# Designing a nanobody against a Methanothermobacter dehydrogenase

The target is an isocitrate/isopropylmalate family dehydrogenase from Methanothermobacter sp.

Target sequence, possibly a single domain: GSAPQIAGKNIANPTAMILTTTLMLKHLNKTQEAQKIQEALERTLLKGIMTPDLGGSASTMEMARAVKEELDNLDKN

Starting nanobody, numbered sequentially rather than by an antibody scheme: QVQLQESGGGLVQAGGSLRLSCAASGGTSSINIMAWFRQAPGKAREFAAGIGWRAGITDYEDSVKGRFTISRDNAKNTMYLQMNSLKPEDTAVYYCAALLLERLLQGGSPDEKWYWGKGTQVTVSS

Here is the predicted structure of the unmutated complex.
């Protein structure tokens, strides 16, 4: 089945955890917060800070930190 | 479900200019990144330019920086690639691509994560 592949992917790639958070926020009608997380992810991806399963060379922690840094930058405004 | 339709390809003399368009439809609210990839004869498909769909931040492959400009029109869900100072080496099939939230949750190779258009031929004659 597909469950083992999804589990292995989620372990190596923080994007799944980030996107699940975004979907939960949208479900809870916290659309503005969800959009900020999505925007932070876009900025991270465009800078090429991605894990190998997305085509980059960053570690899971490097990508997660980059997304957090972009999210913090969006919150300053 | 996302559909990507390229237009604007063609034959152009070296030093000339060309503008590609990519119209996105279906499920576009989930798009994270739109990009242009290109595939020269006998070569692998390679990233040329990308744009963050909501933030508008852009990035370019080194060989096209300063010559290509990616942009978008939010009202039309359309991405553009303005290609100036074209060289014979820019000859390739140019593919519009979109990276969506739902595809980021799936396993697979990087090529399986992007939605792809059918491609448009750009030929630069010397």
């Amino acid at each position: 089945g597909s469950a083992p592949q999804i589990a292995g992917k989620n372990i190596a790639n923080p994007t799944a955890m980030i996107l699940t958070t975004t979907l939960m926020l949208k479900h809870l009608n916290k659309t503005q917060e969800a959009q900020k997380i999505q925007e932070a992810l876009e900025r991270t991806l465009l800078k090429g800070i991605m894990t190998p399963d997305l085509g980059g060379s960053a570690s899971t922690m490097e990508m997660a930190r980059a997304v957090k840094e972009e999210l913090d930058n969006l919150d300053k405004n | 479900q996302v559909q990507l339709q390229e237009s604007g390809g063609g034959l152009v003399q070296a030093g000339g200019s060309l503008r590609l368009s990519c119209a996105a439809s279906g499920g576009t609210s989930s798009i994270n990144i739109m990009a242009w990839f290109r595939q020269a004869p006998g070569k692998a498909r390679e990233f040329a330019a990308g744009i963050g769909w909501r933030a508008g931040i852009t990035d370019y492959e080194d060989s096209v920086k300063g010559r290509f400009t990616i942009s978008r029109d939010n009202a039309k869900n359309t991405m553009y690639l303005q290609m100036n100072s074209l060289k014979p080496e820019d000859t390739a099939v140019y593919y519009c691509a979109a990276l969506l939230l739902e595809r980021l949750l799936q396993g697979g190779s990087p090529d399986e994560k992007w939605y792809w258009g059918k491609g448009t031929q750009v030929t630069v004659s010397s």

Every structure and change in binding described here is computed, with none measured experimentally.

## The binder's CDR2 loop

What does serine in place of Gly50 do?

Prediction: Computed binding goes down. Neither version has a reliable placement on the target, so contacts cannot explain why. The starting sequence remains the template, the best design so far, on which each candidate is built and against which it is judged.

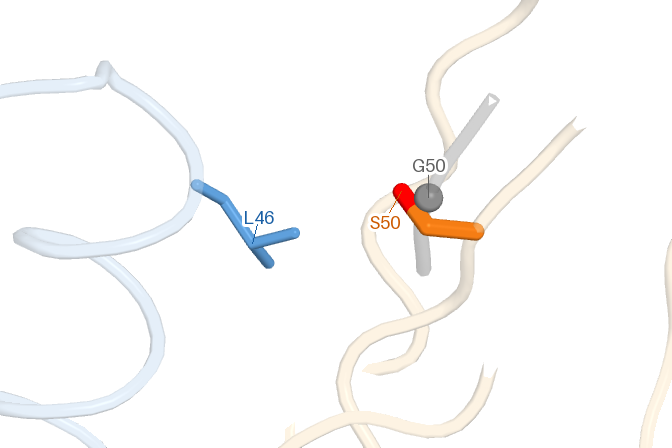
Serine in place of Gly50 near target Leu46, with old side chains gray, new ones orange and target residues blue. The close-ups each come from a single predicted structure, whose polar contacts are dashed; a bond that most other predictions lack is treated as absent in the text.

How does arginine in place of Gly52 fare?

Prediction: Computed binding goes up sharply, and this candidate becomes the template. The binder now takes a definite position, with Arg52 lying against target Leu46 and forming salt bridges to Glu39 and Glu42. Pairing with these acids probably outweighs repulsion from the target's nearby Arg43.

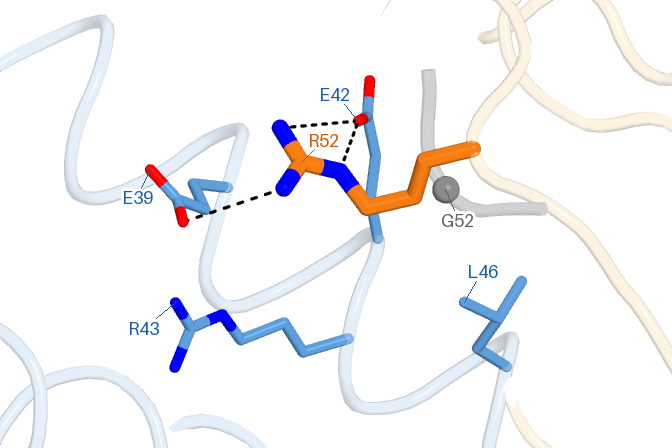
Arginine in place of Gly52, with target Glu39, Glu42, Arg43 and Leu46.

What follows from lysine in place of Arg54?

Prediction: Computed binding holds about level, and the template keeps Arg54. Neither side chain makes lasting contact with the target, and the charge is the same.

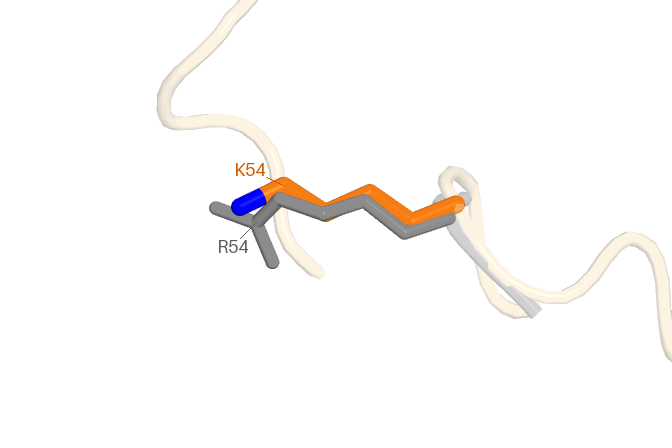
Lysine in place of Arg54, with no target residue near enough to show.

What about asparagine in place of Asp59?

Prediction: The substitution is predicted to diminish binding and is dropped. Asn59 still rests on target Leu46 and adds a hydrogen bond to its backbone, but binder Ile33 loses contact with target Glu42. That loss, or the missing negative charge, may cost more than the bond returns.

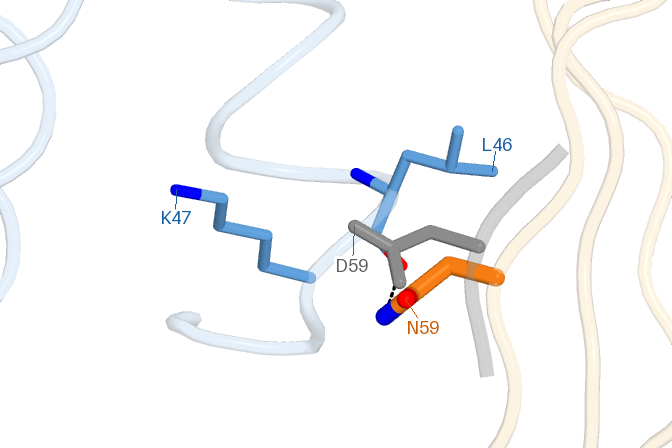
Asparagine in place of Asp59, beside target Leu46 and Lys47.

## Across the binding loops

In CDR3, what is the effect of methionine in place of Lys113?

Prediction: Computed binding goes down steeply, so Lys113 stays. The lysine touches target Asp53 and Leu54, forming a salt bridge with the aspartate. Uncharged methionine cannot make that bridge, which may be why this candidate has no dependable placement.

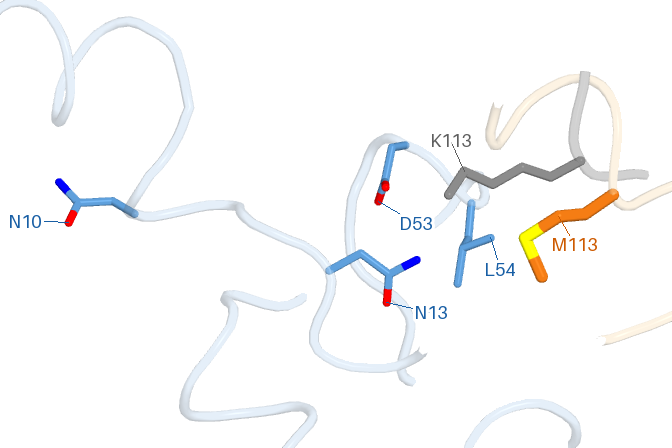
Methionine in place of Lys113, near target Asp53 and Leu54.

How does CDR3 respond to glutamine in place of Gly107?

Prediction: Modelled binding scarcely moves, and the template is unchanged. Neither residue engages the target consistently, so the added amide appears to find no partner.

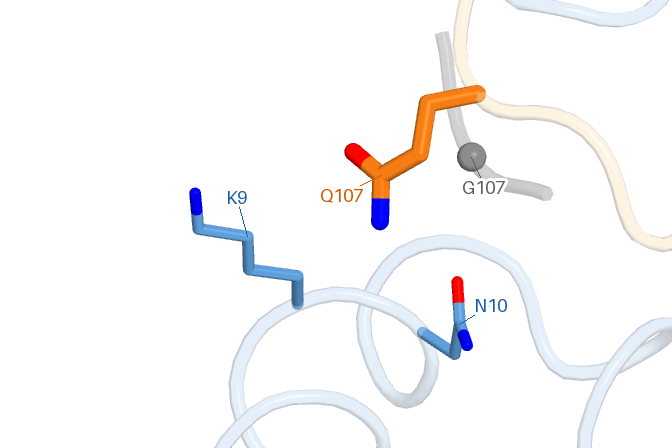
Glutamine in place of Gly107, near target Lys9 and Asn10.

Back in CDR2, what does serine in place of Asp59 do?

Prediction: Computed binding goes down, and Asp59 is retained. Like asparagine, serine keeps the contact with target Leu46 and gains a hydrogen bond to its backbone. Both neutral replacements lose ground, suggesting that the charge matters, perhaps because target Lys47 is nearby.

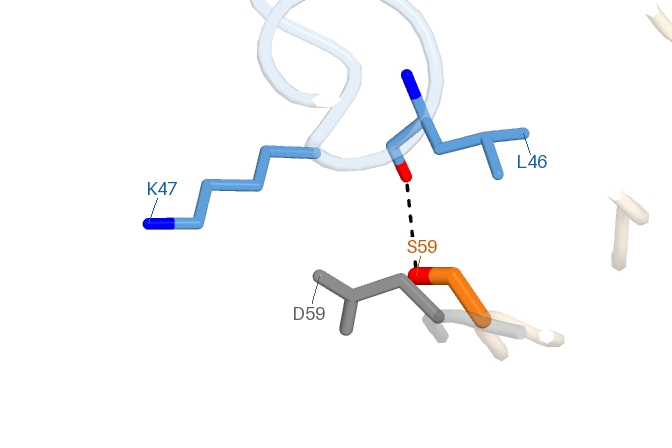
Serine in place of Asp59, beside target Leu46 and Lys47.

What happens with serine in place of Trp114, in CDR3?

Prediction: This is predicted to diminish binding greatly, so Trp114 stays. Tryptophan donates a hydrogen bond to the backbone of target Leu54, whereas serine only grazes Asp53. Binder Leu99 gains contact with target Leu45 and Met50, and binder Leu101 with Leu41. However, binder Phe47 leaves target Met50, and Arg52 no longer nestles against the target's Glu39 and Glu42. Removing the large ring seems to shift the whole interface.

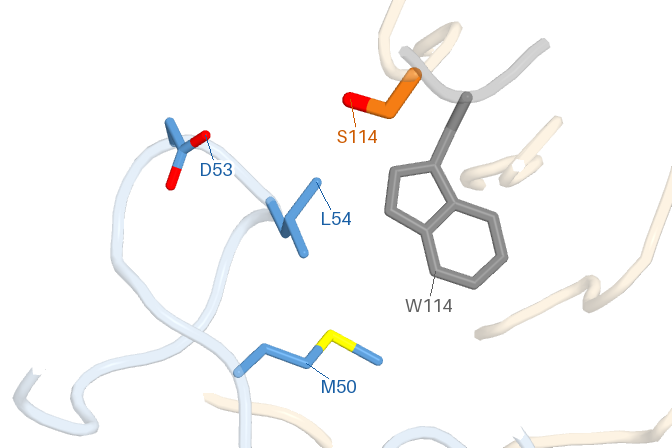
Serine in place of Trp114, with target Met50, Asp53 and Leu54.

In CDR1, how does tyrosine in place of Asn32 fare?

Prediction: Computed binding goes down by a wide margin, and the candidate is set aside. Tyrosine keeps the hydrogen bond to target Glu42 and also presses against it, while binder Ile57 reaches target Leu46. Yet binder Ile33 loses Glu42, and Arg52 loses its packing and salt bridge with target Glu39. The bulky ring probably disturbs its neighbours' more valuable contacts.

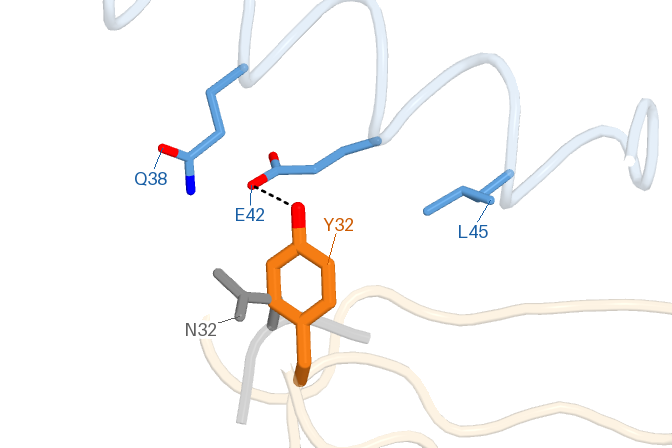
Tyrosine in place of Asn32, with target Gln38, Glu42 and Leu45.

## CDR3 and the target's N-terminal region

What comes of aspartate in place of Gly108?

Prediction: The substitution is predicted to boost binding and joins Arg52 in the template. Glycine only brushes target Asp53, whereas aspartate lies against target Lys9. Their opposite charges plausibly help, although no salt bridge appears between them.

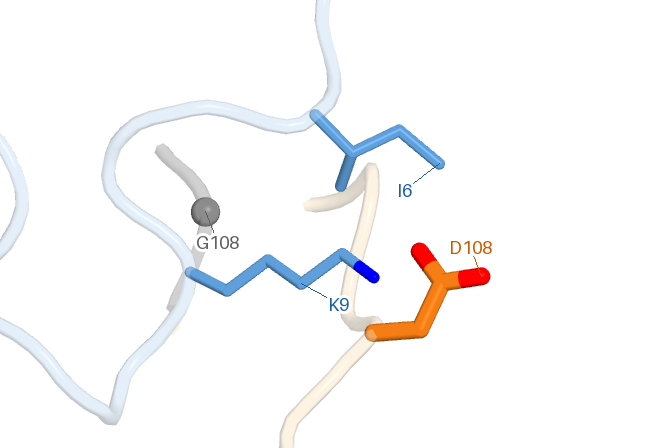
Aspartate in place of Gly108 near target Ile6 and Lys9, with the old binder superimposed on the new pose.

What does arginine in place of Leu105 do?

Prediction: Computed binding stays about the same, and the template keeps Leu105. Leucine touches target Ala16 and Leu19. Arginine holds on to Leu19 and trades Ala16 for a hydrogen bond to Thr20, apparently an even exchange.

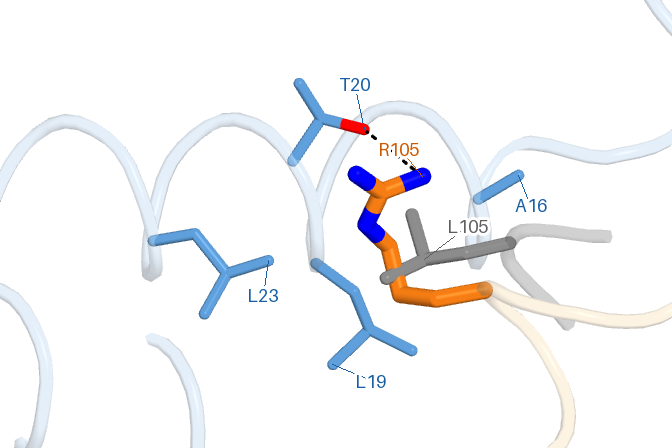
Arginine in place of Leu105, with target Ala16, Leu19, Thr20 and Leu23.

Next door, what about serine in place of Leu104?

Prediction: Computed binding goes down heavily, and serine is not kept. Leucine sits against target Thr15 and Leu19, while the serine candidate has no convincing position on the target. A small polar group probably cannot cover this largely nonpolar patch.

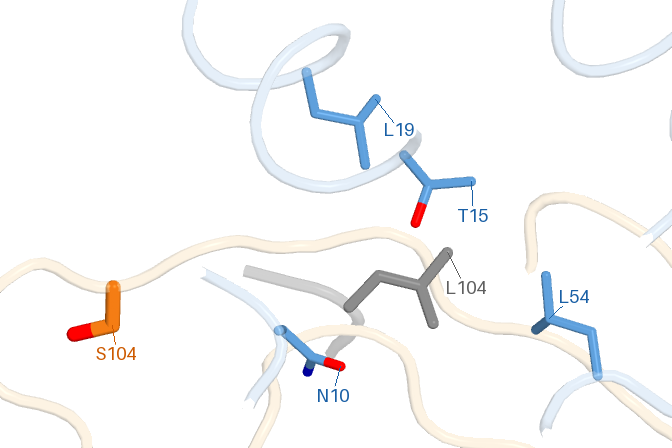
Serine in place of Leu104, overlaid on the earlier pose near target Thr15, Leu19 and Leu54.

And phenylalanine in place of Leu104?

Prediction: Computed binding goes up, making this candidate the template. The ring keeps target Thr15 and Leu19 and also reaches Ala16 and Leu54, so it likely fills the patch more completely. Elsewhere, binder Asp111 gains a salt bridge to target Lys9, while binder Lys113 stops resting on target Asp53.

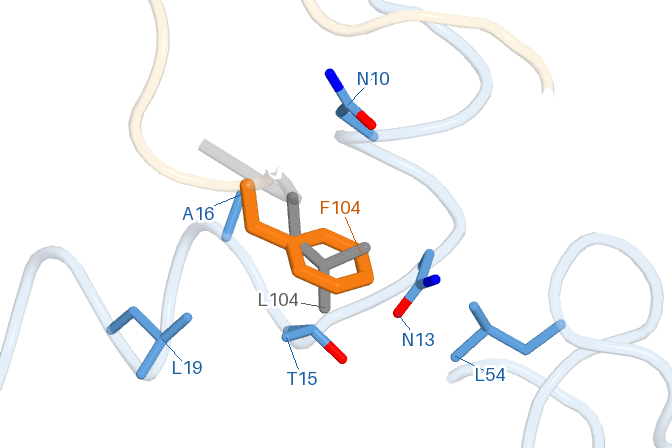
Phenylalanine in place of Leu104, with target Thr15, Ala16, Leu19 and Leu54.

## CDR2 beside target Leu46

What is the effect of glycine in place of Ile57?

Prediction: Modelled binding is essentially unchanged, and Ile57 stays. Either residue only skims target Leu46, so the side chain seems to add little. A new contact between binder Asp59 and target Lys47 brings no evident net benefit.

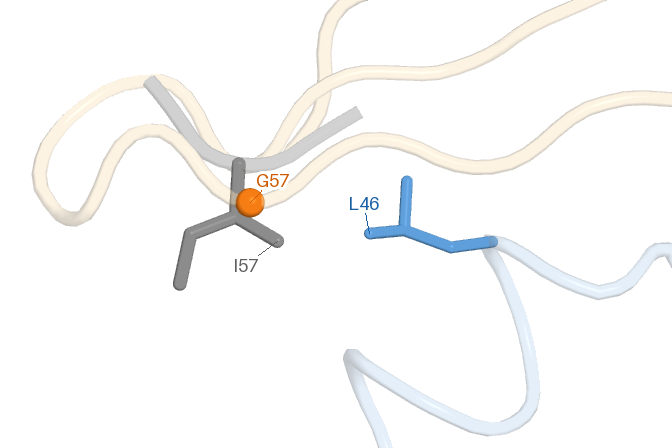
Glycine in place of Ile57, near target Leu46.

How does serine in place of Thr58 fare?

Prediction: Computed binding holds steady, leaving the template as it is. Both residues make only glancing contact with target Leu46, which may explain why the methyl group is dispensable. Binder Ile33 picks up a contact with Leu46, to no clear advantage.

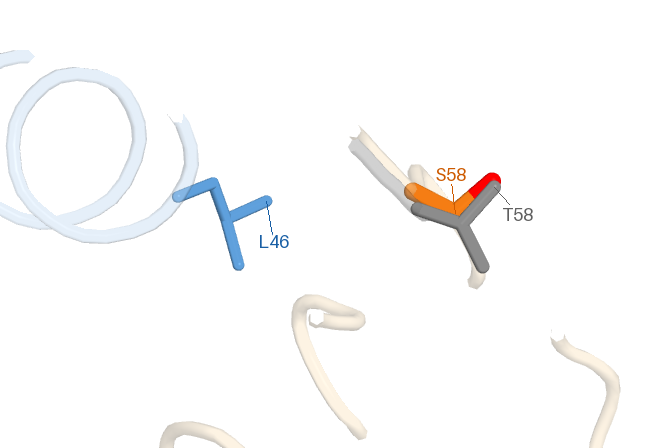
Serine in place of Thr58, near target Leu46.

## CDR3 and CDR2 against the target's helices

In CDR3, what happens with isoleucine in place of Leu101?

Prediction: The substitution is predicted to diminish binding severely and is discarded. Leucine fits among target Leu19, Gln38, Leu41 and Glu42, and isoleucine keeps all but Leu41. Since the two are equal in size and both nonpolar, the position of the branch is the likely cause.

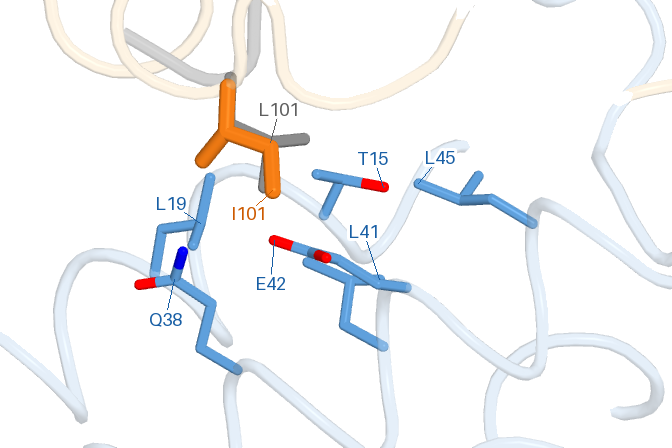
Isoleucine in place of Leu101, with target Leu19, Gln38, Leu41 and Glu42.

What does tyrosine in place of Phe104 do?

Prediction: Computed binding goes down, so Phe104 stays. Tyrosine still meets target Thr15, Ala16 and Leu19 but loses Leu54. Its hydroxyl may sit poorly in this nonpolar setting and displace the ring.

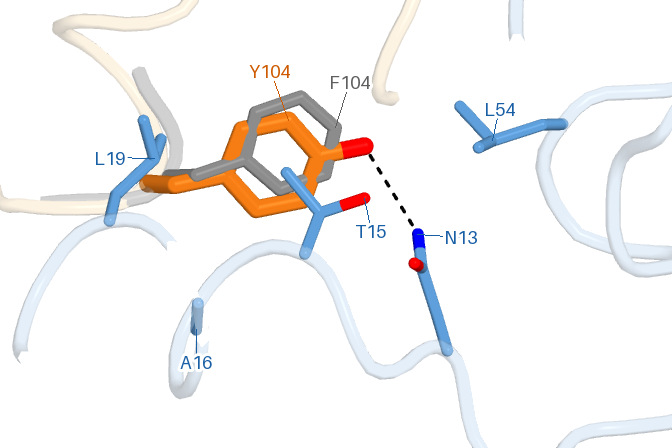
Tyrosine in place of Phe104, with target Thr15, Ala16, Leu19 and Leu54.

In CDR2, what follows from lysine in place of Gly50?

Prediction: Computed binding goes down sharply, and Gly50 remains. Glycine lies just within reach of target Leu46, and with lysine the binder cannot be placed reliably. Serine also did worse here, so there may be little room for a side chain.

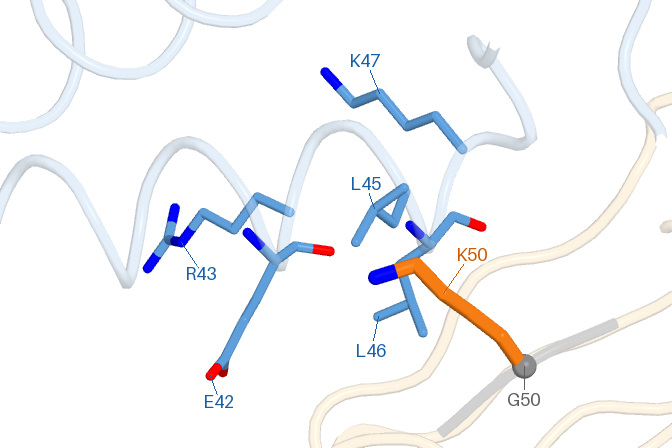
Lysine in place of Gly50, overlaid on the earlier pose near target Glu42, Leu45 and Leu46.

How does CDR3 respond to tyrosine in place of Leu101?

Prediction: This is predicted to diminish binding greatly, and Leu101 is kept. Leucine's fit against target Leu19, Gln38, Leu41 and Glu42 gives way to an uncertain placement of the whole binder. Together with the isoleucine result, this suggests a recess that is selective for shape.

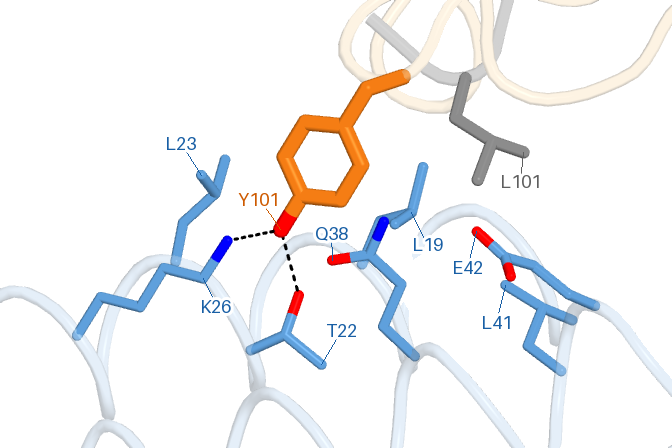
Tyrosine in place of Leu101, with target Leu19, Gln38, Leu41 and Glu42.

## The whole interface

The best design overall carries arginine in place of Gly52, phenylalanine in place of Leu104 and aspartate in place of Gly108. Its predicted binding is far better than that of the starting nanobody, and its interface is modelled with confidence.

Final sequence: QVQLQESGGGLVQAGGSLRLSCAASGGTSSINIMAWFRQAPGKAREFAAGIRWRAGITDYEDSVKGRFTISRDNAKNTMYLQMNSLKPEDTAVYYCAALLLERFLQGDSPDEKWYWGKGTQVTVSS

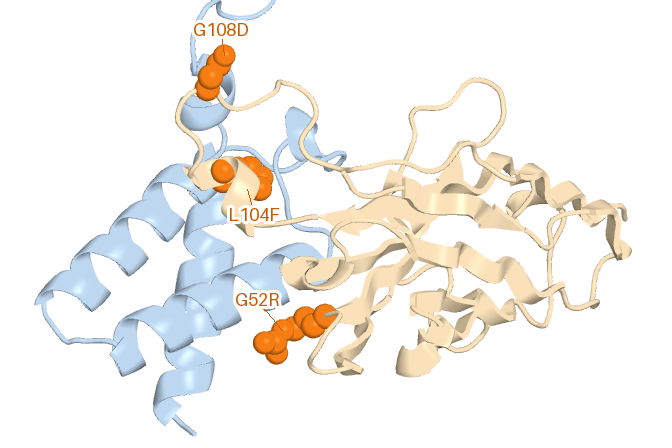
The final complex, with the target pale blue, the binder pale orange and side chains that differ from the start as orange spheres.

At the target's Glu39 and Glu42, the predictions favor a long, positive arginine at binder position 52. Binder Asn32 adds a hydrogen bond to Glu42, and Ile33 lies against Glu42 and Leu45. Beside target Leu46, they favor keeping the binder's tiny Gly50 and acidic Asp59.

Around target Leu19, they favor nonpolar side chains of particular shapes: leucine at binder position 101 and phenylalanine at 104, while 105 accepts leucine or arginine. Near target Met50 and Leu54, they favor the binder's large Trp114 and its Lys113, although that lysine's earlier salt bridge is absent from the final model. The untested framework residues Phe37 and Phe47 also cover Met50. Negative charge seems to suit target Lys9: binder Asp108 is favored, though Asp111 makes the direct contact in the final complex.

The predictions argue against enlarging binder positions 32 or 50, neutralizing 59 or 113, reshaping 101, putting a hydroxyl at 104 or shrinking 114. The substitutions tried at 54, 57, 58 and 107 make little difference. On this target, computed binding benefits from matched charge and close nonpolar fit, and an extra hydrogen bond alone is no assurance of a gain.